The binder covers a patch on a DUF2249 domain-containing protein from Aquisalimonas, where a strand runs beside a helix and loops flank the two. This surface mixes nonpolar side chains with charged groups and exposed backbone. The binder is an 89-residue minibinder that meets it with two helices.

Target sequence: MAHTVPKSALEHQYTAVLDLRVHDPRERLPLLELTLGALTPGEDLLLVTDAEPERLRGHIHERYAGVYTWEQLESGPVLWRARLLRLSPDNPA

Starting design: MSSFEKFIELIGIFLATGKYSKKISERTEEKLEEIITTLRLIIRKADKKEKKEIKEYIYKTIDFLEKNKGKYFFYGKLKEELKKLLKEV

Backbone model:
Amino acid sequence: MAHTVPKSALEHQYTAVLDLRVHDPRERLPLLELTLGALTPGEDLLLVTDAEPERLRGHIHERYAGVYTWEQLESGPVLWRARLLRLSPDNPA
Amino acid sequence: MSSFEKFIELIGIFLATGKYSKKISERTEEKLEEIITTLRLIIRKADKKEKKEIKEYIYKTIDFLEKNKGKYFFYGKLKEELKKLLKEV
């Protein structure tokens, strides 16, 4: 145990990972929506940002109510990490 | 948007990645991996007609990259990944 794995989120196998720091700001919402739309029920996305993702979270909640869950795994001050899960139609949020 | 239209949009993002300089090395590779993952997911959801259109578009994109060799920093990596995707369509 000489080294601690600092990010348990990376040990989980997500269907997709989006680190928005590497994407042009104008591409971020389209890329997020394209990726979420390609998930099947039960699959998930790890979203990584360098600022509070309040606008993205609001957009997903407003436009896709009951389709995805938003679990905030880490809340700064350096990185924000959230797990977005595609819900099955038989078990909505 | 159809799966084909989503694929085209994402390829545009992919090609923009190829124009960045070497000094974006690790982050640029991460961006490419994330984009390729989403492309694969889109292909998975595409119907037979859309897969045919996507396959044709991949061929055209590879040809475009060959004709523009040297303009895209990750030319080889982009081409390699597109060839892998082609086998999955």

All structures and changes in binding described here come from calculation, not from experiment. Every substitution is in the binder, and each mutant is compared with the working design, the best one found up to that point.

## Mutant 1: I13F

I13, in the binder's first helix, rests against target E27. Replacing it with phenylalanine is predicted to be deleterious. The ring keeps that contact and reaches target P30 and L34, but binder I35 loses touch with target H23. The added bulk may shift how the helices sit, so more contacts at one position need not make a better interface.

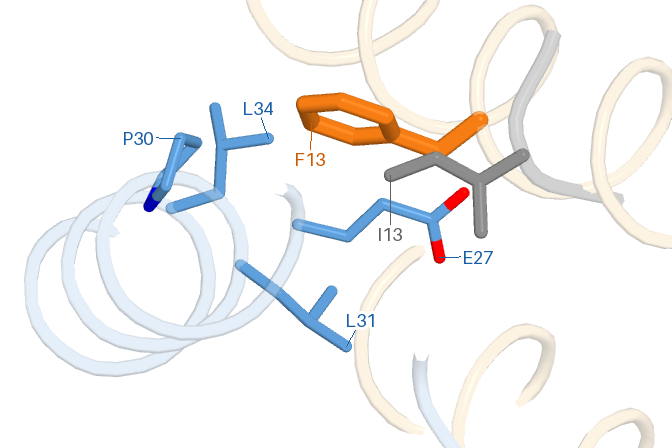
I13F beside target E27, P30, L31 and L34, with the old side chain gray, the new one orange and the target's residues blue. Each close-up shows one of several predicted models, with close polar atoms joined by dashes; the text goes by what most predictions agree on, which may be fewer bonds.

## Mutant 2: E34I

Binder E34, in the second helix, lies against target V17, L18 and D19, and hydrogen-bonds to the D19 backbone and to H23. With isoleucine here, predicted affinity is far lower, and the complex has no reliable model. A hydrocarbon side chain can make neither hydrogen bond, which probably explains the loss.

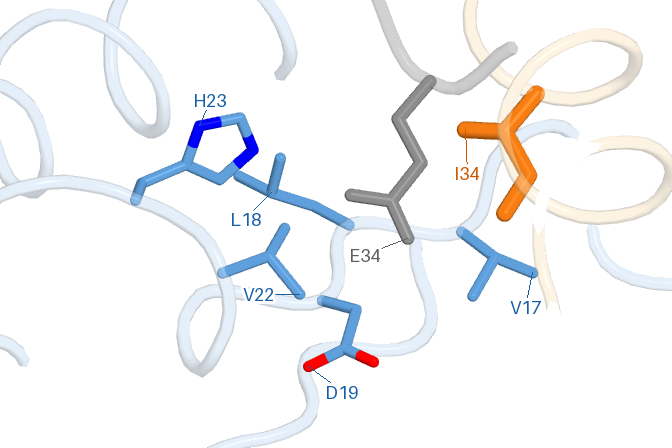
E34I with target V17, L18, D19, V22 and H23.

## Mutant 3: R27Q/R44H

Binder R27 forms a salt bridge with target D19, touches V22 and lies near the like charge of R21. Binder R44 bridges to target E43 and hydrogen-bonds to the A38 backbone. The double mutant is strongly disfavored by the calculation, which cannot place it with confidence. Losing two long, charged side chains may loosen both ends of the contact, though their shares cannot be separated.

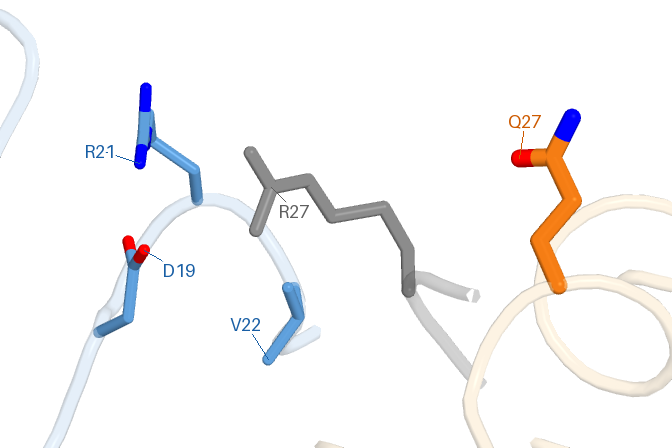
R27Q, laid onto the working design's pose, with target D19, R21 and V22.

## Mutant 4: E9Q/E34V/I42T

In the binder, E9 touches target L34, I42 grazes target A38, and E34 bonds to target H23 and the D19 backbone. This mutant badly underperforms in silico, and its position on the target is uncertain. Valine, like isoleucine, lacks the polar tip of E34. That could be explanation enough, but the other substitutions may contribute.

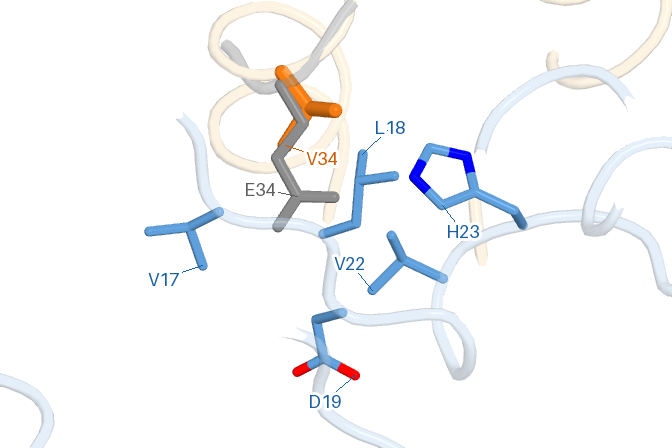
E34V, superimposed on the working design's pose, with target V17, L18, D19, V22 and H23.

## Mutant 5: R44T

Here binder R44, which links the target's A38 backbone and E43 side chain, changes alone. Threonine is predicted to be highly deleterious, and no dependable pose emerges. Short and uncharged, it cannot form the salt bridge and is unlikely to reach the backbone, which suggests that arginine's length and charge matter here.

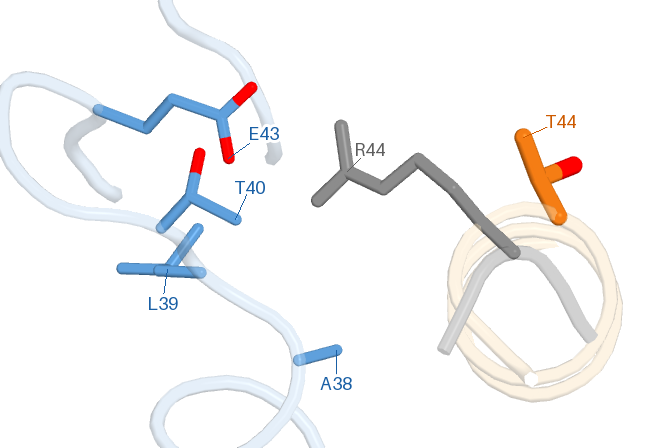
R44T with target A38, L39, T40 and E43.

## Mutant 6: T38L

Binder T38 nestles against L34 and T35 of the target helix and hydrogen-bonds to T35. With leucine, the modelled interface deteriorates so sharply that the docking becomes uncertain. Leucine removes the hydroxyl and adds bulk where the two helices probably fit closely. Either effect could be responsible.

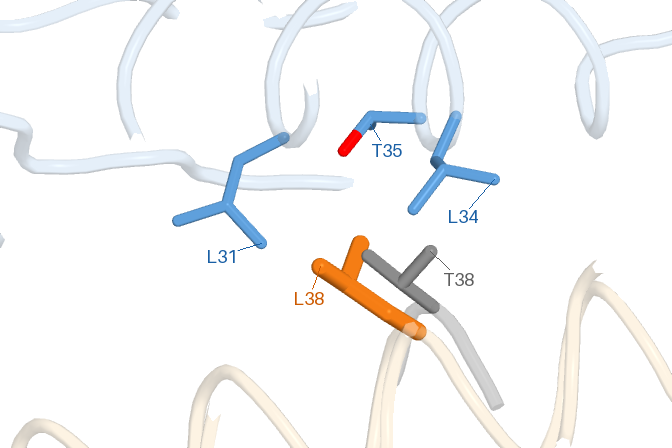
T38L with target L31, L34 and T35.

## Mutant 7: I8V/G12E/K23Y

Binder I8 and G12 lie in the first helix and K23 in a loop, and none has a lasting contact with the target. The triple mutant outperforms in silico and becomes the working design. The new residues make no steady contact either, so the contacts do not explain the gain. Replacing glycine often stabilizes a helix, but no single substitution can be credited.

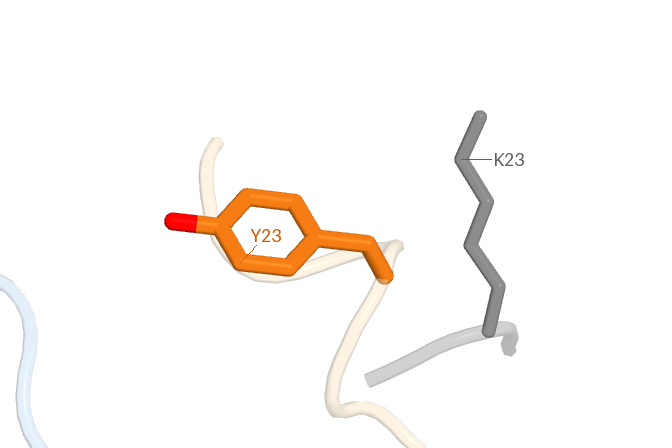
K23Y, with the old binder laid onto the new pose and no target residue near enough to draw.

## Mutant 8: K6L

Binder K6, early in the first helix, leans on target L34. Predicted affinity is much lower with leucine. It only brushes target L34, G37 and A38, while binder T17 loses target D24 and binder I35 loses target H23 and L31. Leucine might seem a natural partner for another leucine, but lysine's long, flexible chain apparently fits better.

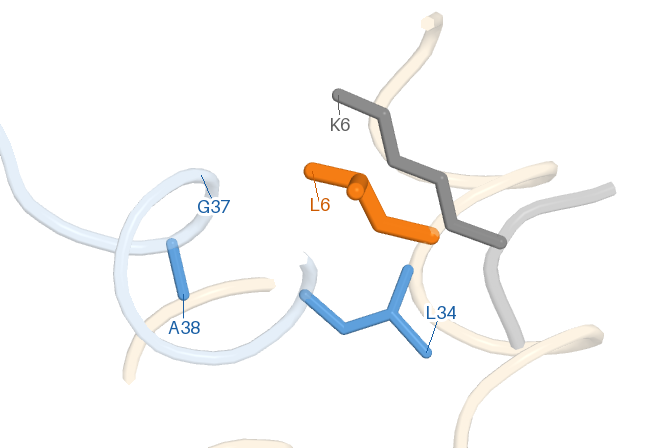
K6L with target L34, G37 and A38.

## Mutant 9: E9W

Binder E9 also rests on target L34. Tryptophan in its place is predicted to be neutral and is not kept. The ring covers target P30 as well as L34, while binder T17 loses its contact with target D24. This position seems to have room for a large group without profiting from it.

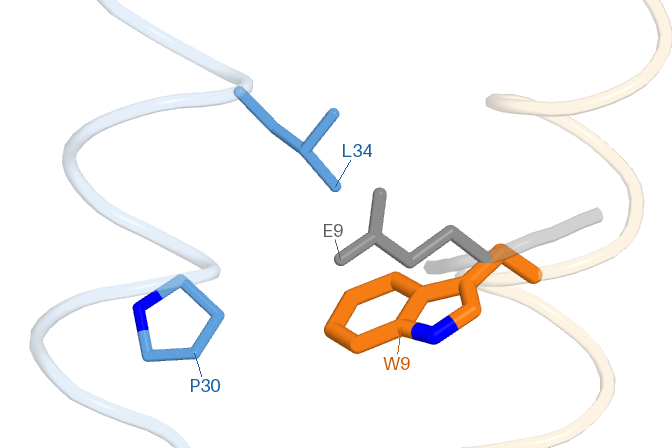
E9W with target P30 and L34.

## Mutant 10: I13L/L41Q/K45D

Binder I13 touches target E27 and P30, and binder L41 touches target T15. Binder K45 lies on target A38 and hydrogen-bonds to the G37 backbone, near the like charge of R86. The calculation heavily disfavors this mutant and leaves its pose unresolved. Aspartate might complement R86, but it cannot donate a hydrogen bond to a backbone carbonyl. That loss or the altered packing at 13 and 41 could be the cause.

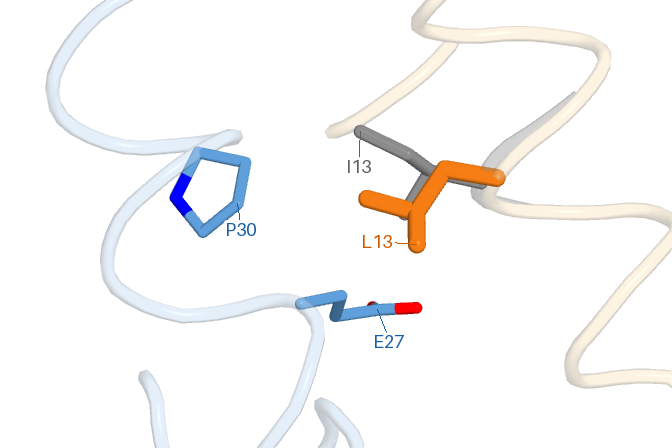
I13L, laid onto the working design's pose, with target E27 and P30.

## Mutant 11: A16S

Binder A16 sits in the first helix with no persistent target contact. Serine is predicted to be beneficial and is carried forward. It has no steady partner on the target either, so the contacts offer no explanation, and any effect of the added hydroxyl is presumably indirect.

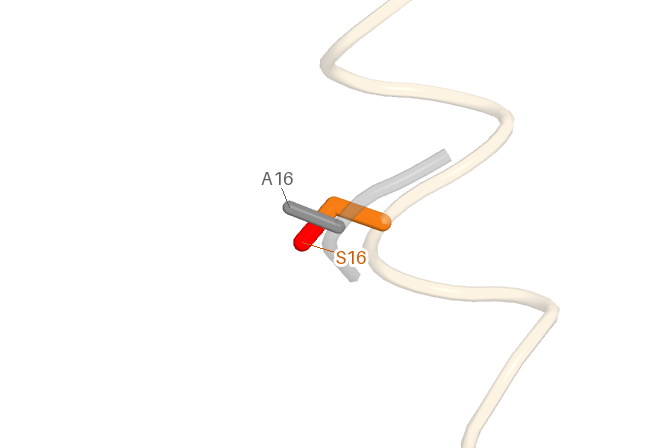
A16S, with no target residue close enough to show.

## Mutant 12: E34K

In the working design, binder E34 touches target L18 and D19 and retains both hydrogen bonds. The lysine mutant underperforms by a wide margin in silico, with no trustworthy pose. Although target D19 is acidic, the bond is to its backbone. Glutamate can accept a hydrogen bond from a backbone amide, whereas charged lysine can only donate, a likely reason for the result.

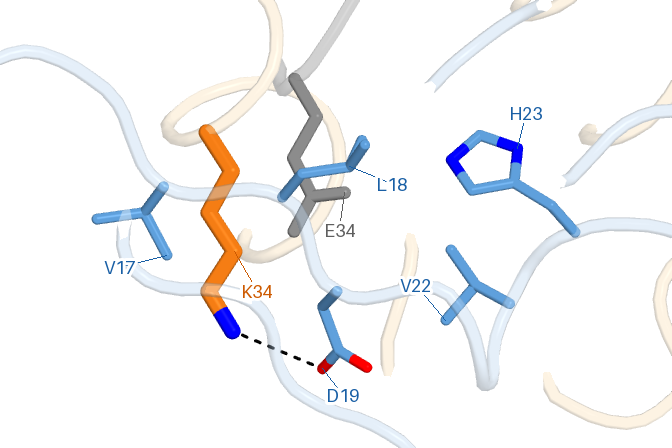
E34K with target V17, L18, D19, V22 and H23.

## Mutant 13: E34M/T38A/K45R

These three binder positions hydrogen-bond to the target: E34 to H23 and the D19 backbone, T38 to T35, and K45 to the G37 and L39 backbone. Predicted affinity falls steeply, and the binder's placement is in doubt. Methionine lacks the carboxylate and alanine the hydroxyl, so lost hydrogen bonds are a plausible cause. The effect of arginine cannot be read separately.

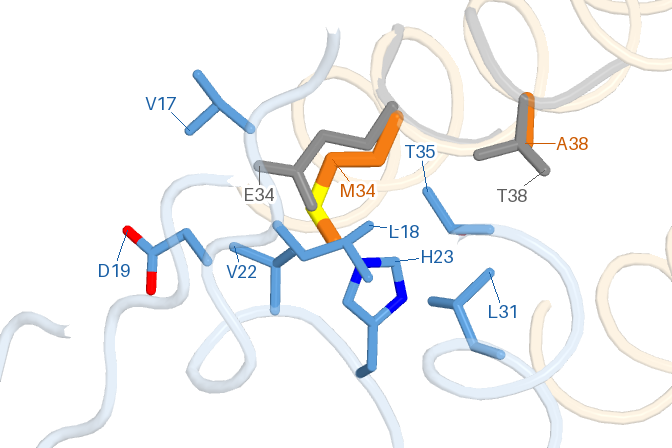
E34M and T38A, overlaid on the working design's pose, with target V17, L18, D19, V22, H23, L31 and T35.

## Mutant 14: L41Y/R44L/K45R

Further along the second helix, binder L41 touches target T15, R44 pairs with target E43, and both R44 and K45 bond to target backbone. Changing all three is predicted to be severely deleterious and yields no convincing model. Leucine, like threonine earlier, cannot reproduce the polar contacts of R44, although the larger residues at 41 and 45 may also interfere.

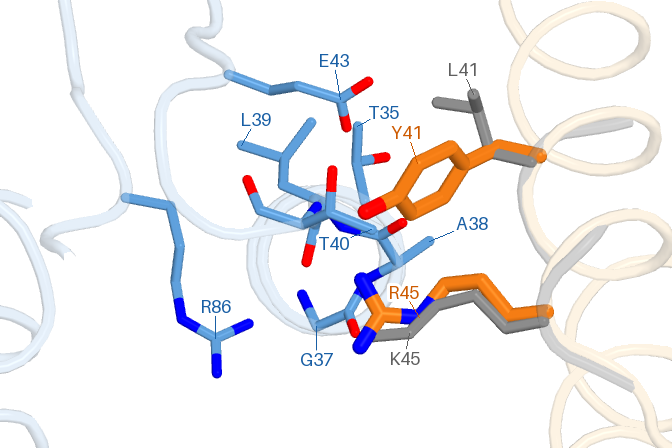
K45R and L41Y, laid onto the working design's pose, with target T35, G37, A38, L39, T40, E43 and R86.

## Mutant 15: E30K/L32T

Binder E30 touches target V22, and in the starting model it lies near the like charge of target D19. Binder L32 has no steady target contact. The modelled interface improves, and both substitutions join the working design. K30 keeps V22 and forms a salt bridge with D19, despite the nearby positive charge of target R21. Binder L10 gains contact with target L31, and binder I13 with target P30. Removing an acid beside D19 plausibly helps, but T32, which stays clear of the target, may share the credit.

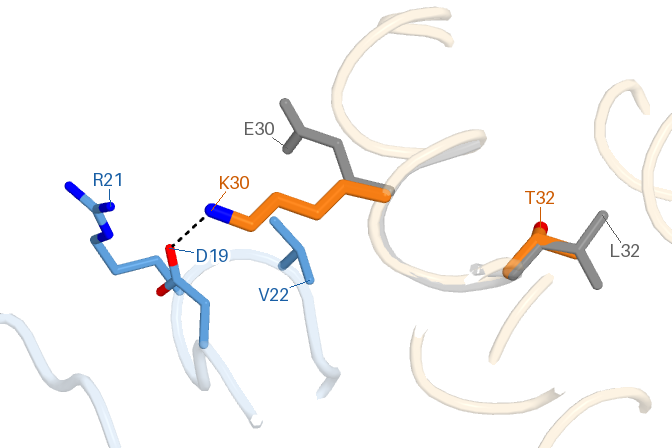
E30K and L32T, with target D19, R21 and V22.

## Mutant 16: E9Y/Y20E/K30R

Binder E9 now only skims target L34, Y20 rests on target R26, and K30 bridges to target D19. Predicted affinity is essentially unchanged, so the working design stands. R30 preserves the salt bridge and Y9 covers target P30 and L34, whereas E20 gives up R26 and sits near the like charge of target D24. Binder I13 trades target P30 for L31, and binder L10 and T17 each lose a contact. Gains and losses may cancel, or each may be small.

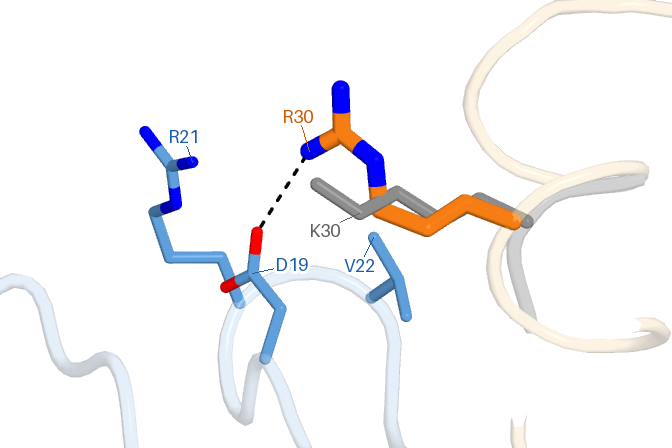
K30R with target D19, R21 and V22.

## Mutant 17: L10Y/E34W

Binder L10 lies against target L31 and L34, while binder E34 bonds to target H23 and the D19 backbone. The pair is strongly disfavored by the calculation. W34 leaves both partners, touching target L18, L31 and L34 and hydrogen-bonding to T35, and Y10 keeps only L31. Binder F7 and K45 gain contacts, but binder I13 and T17 lose theirs. The two rings appear to rearrange the interface without compensating for the glutamate's bonds.

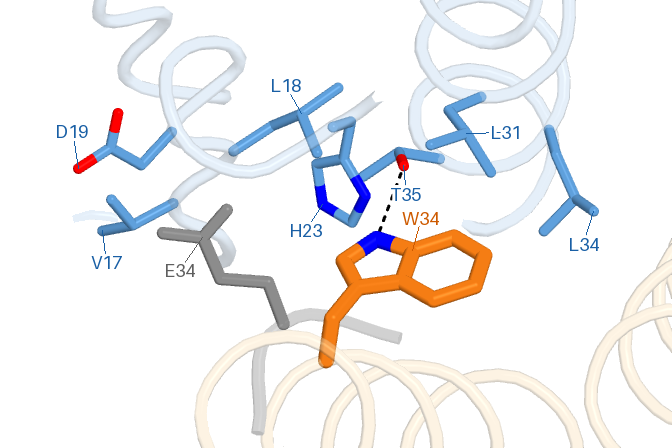
E34W with target V17, L18, D19, H23, L31, L34 and T35.

## Mutant 18: K30Q

Binder K30 touches target V22 and forms the salt bridge with D19. Glutamine is predicted to be neutral and is not adopted. It keeps V22 and hydrogen-bonds to D19, while binder R27 loses a hydrogen bond to the target R21 backbone. A positive charge thus seems dispensable at 30, where an uncharged hydrogen-bond donor serves about as well.

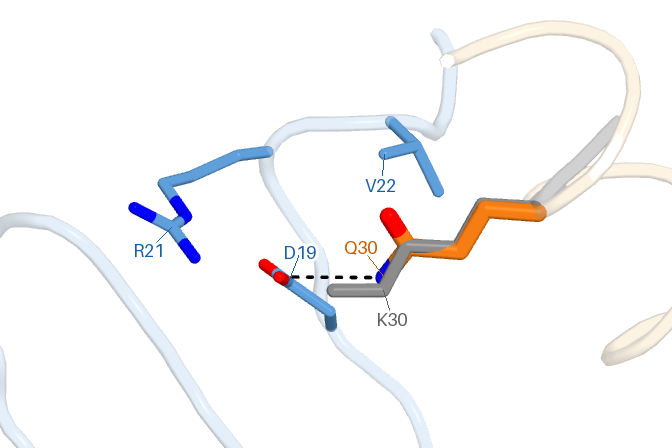
K30Q with target D19, R21 and V22.

## What the target asks of a binder

The best design is mutant 15, which carries I8V/G12E/A16S/K23Y/E30K/L32T. Its interface is modelled with confidence, and it far outperforms the starting design in silico.

Final design: MSSFEKFVELIEIFLSTGKYSKYISERTEKKTEEIITTLRLIIRKADKKEKKEIKEYIYKTIDFLEKNKGKYFFYGKLKEELKKLLKEV

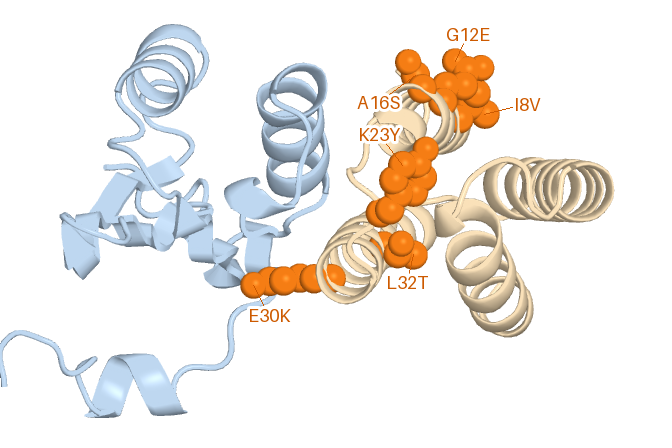
The final complex, with the target pale blue, the binder pale orange and the side chains that differ from the start as orange spheres.

The predictions favor a second helix that presents precisely placed polar groups. The clearest case is glutamate at binder position 34, facing target H23 and the D19 backbone, since every mutant that replaces it has much lower predicted affinity. They also favor a small hydroxyl-bearing threonine at 38 against target T35, and arginine at 44 for target E43 and the A38 backbone. At 30, lysine and glutamine suit target D19 about equally, and arginine is tolerated in combination. Binder R27, L41 and K45 also line the interface, but they change only alongside other residues, so their individual importance is uncertain.

In the first helix, the calculation prefers lysine to leucine at 6 and isoleucine to phenylalanine at 13. Together with binder L10, these cover the target helix from E27 to L34, while position 9 accepts aromatic rings without benefit. Five of the six retained substitutions make no steady target contact, so positions away from the interface deserve attention too. What the predictions most consistently advise against is trading the hydrogen-bonding side chains at 34, 38 and 44 for nonpolar ones, or adding bulk merely to touch more of the target.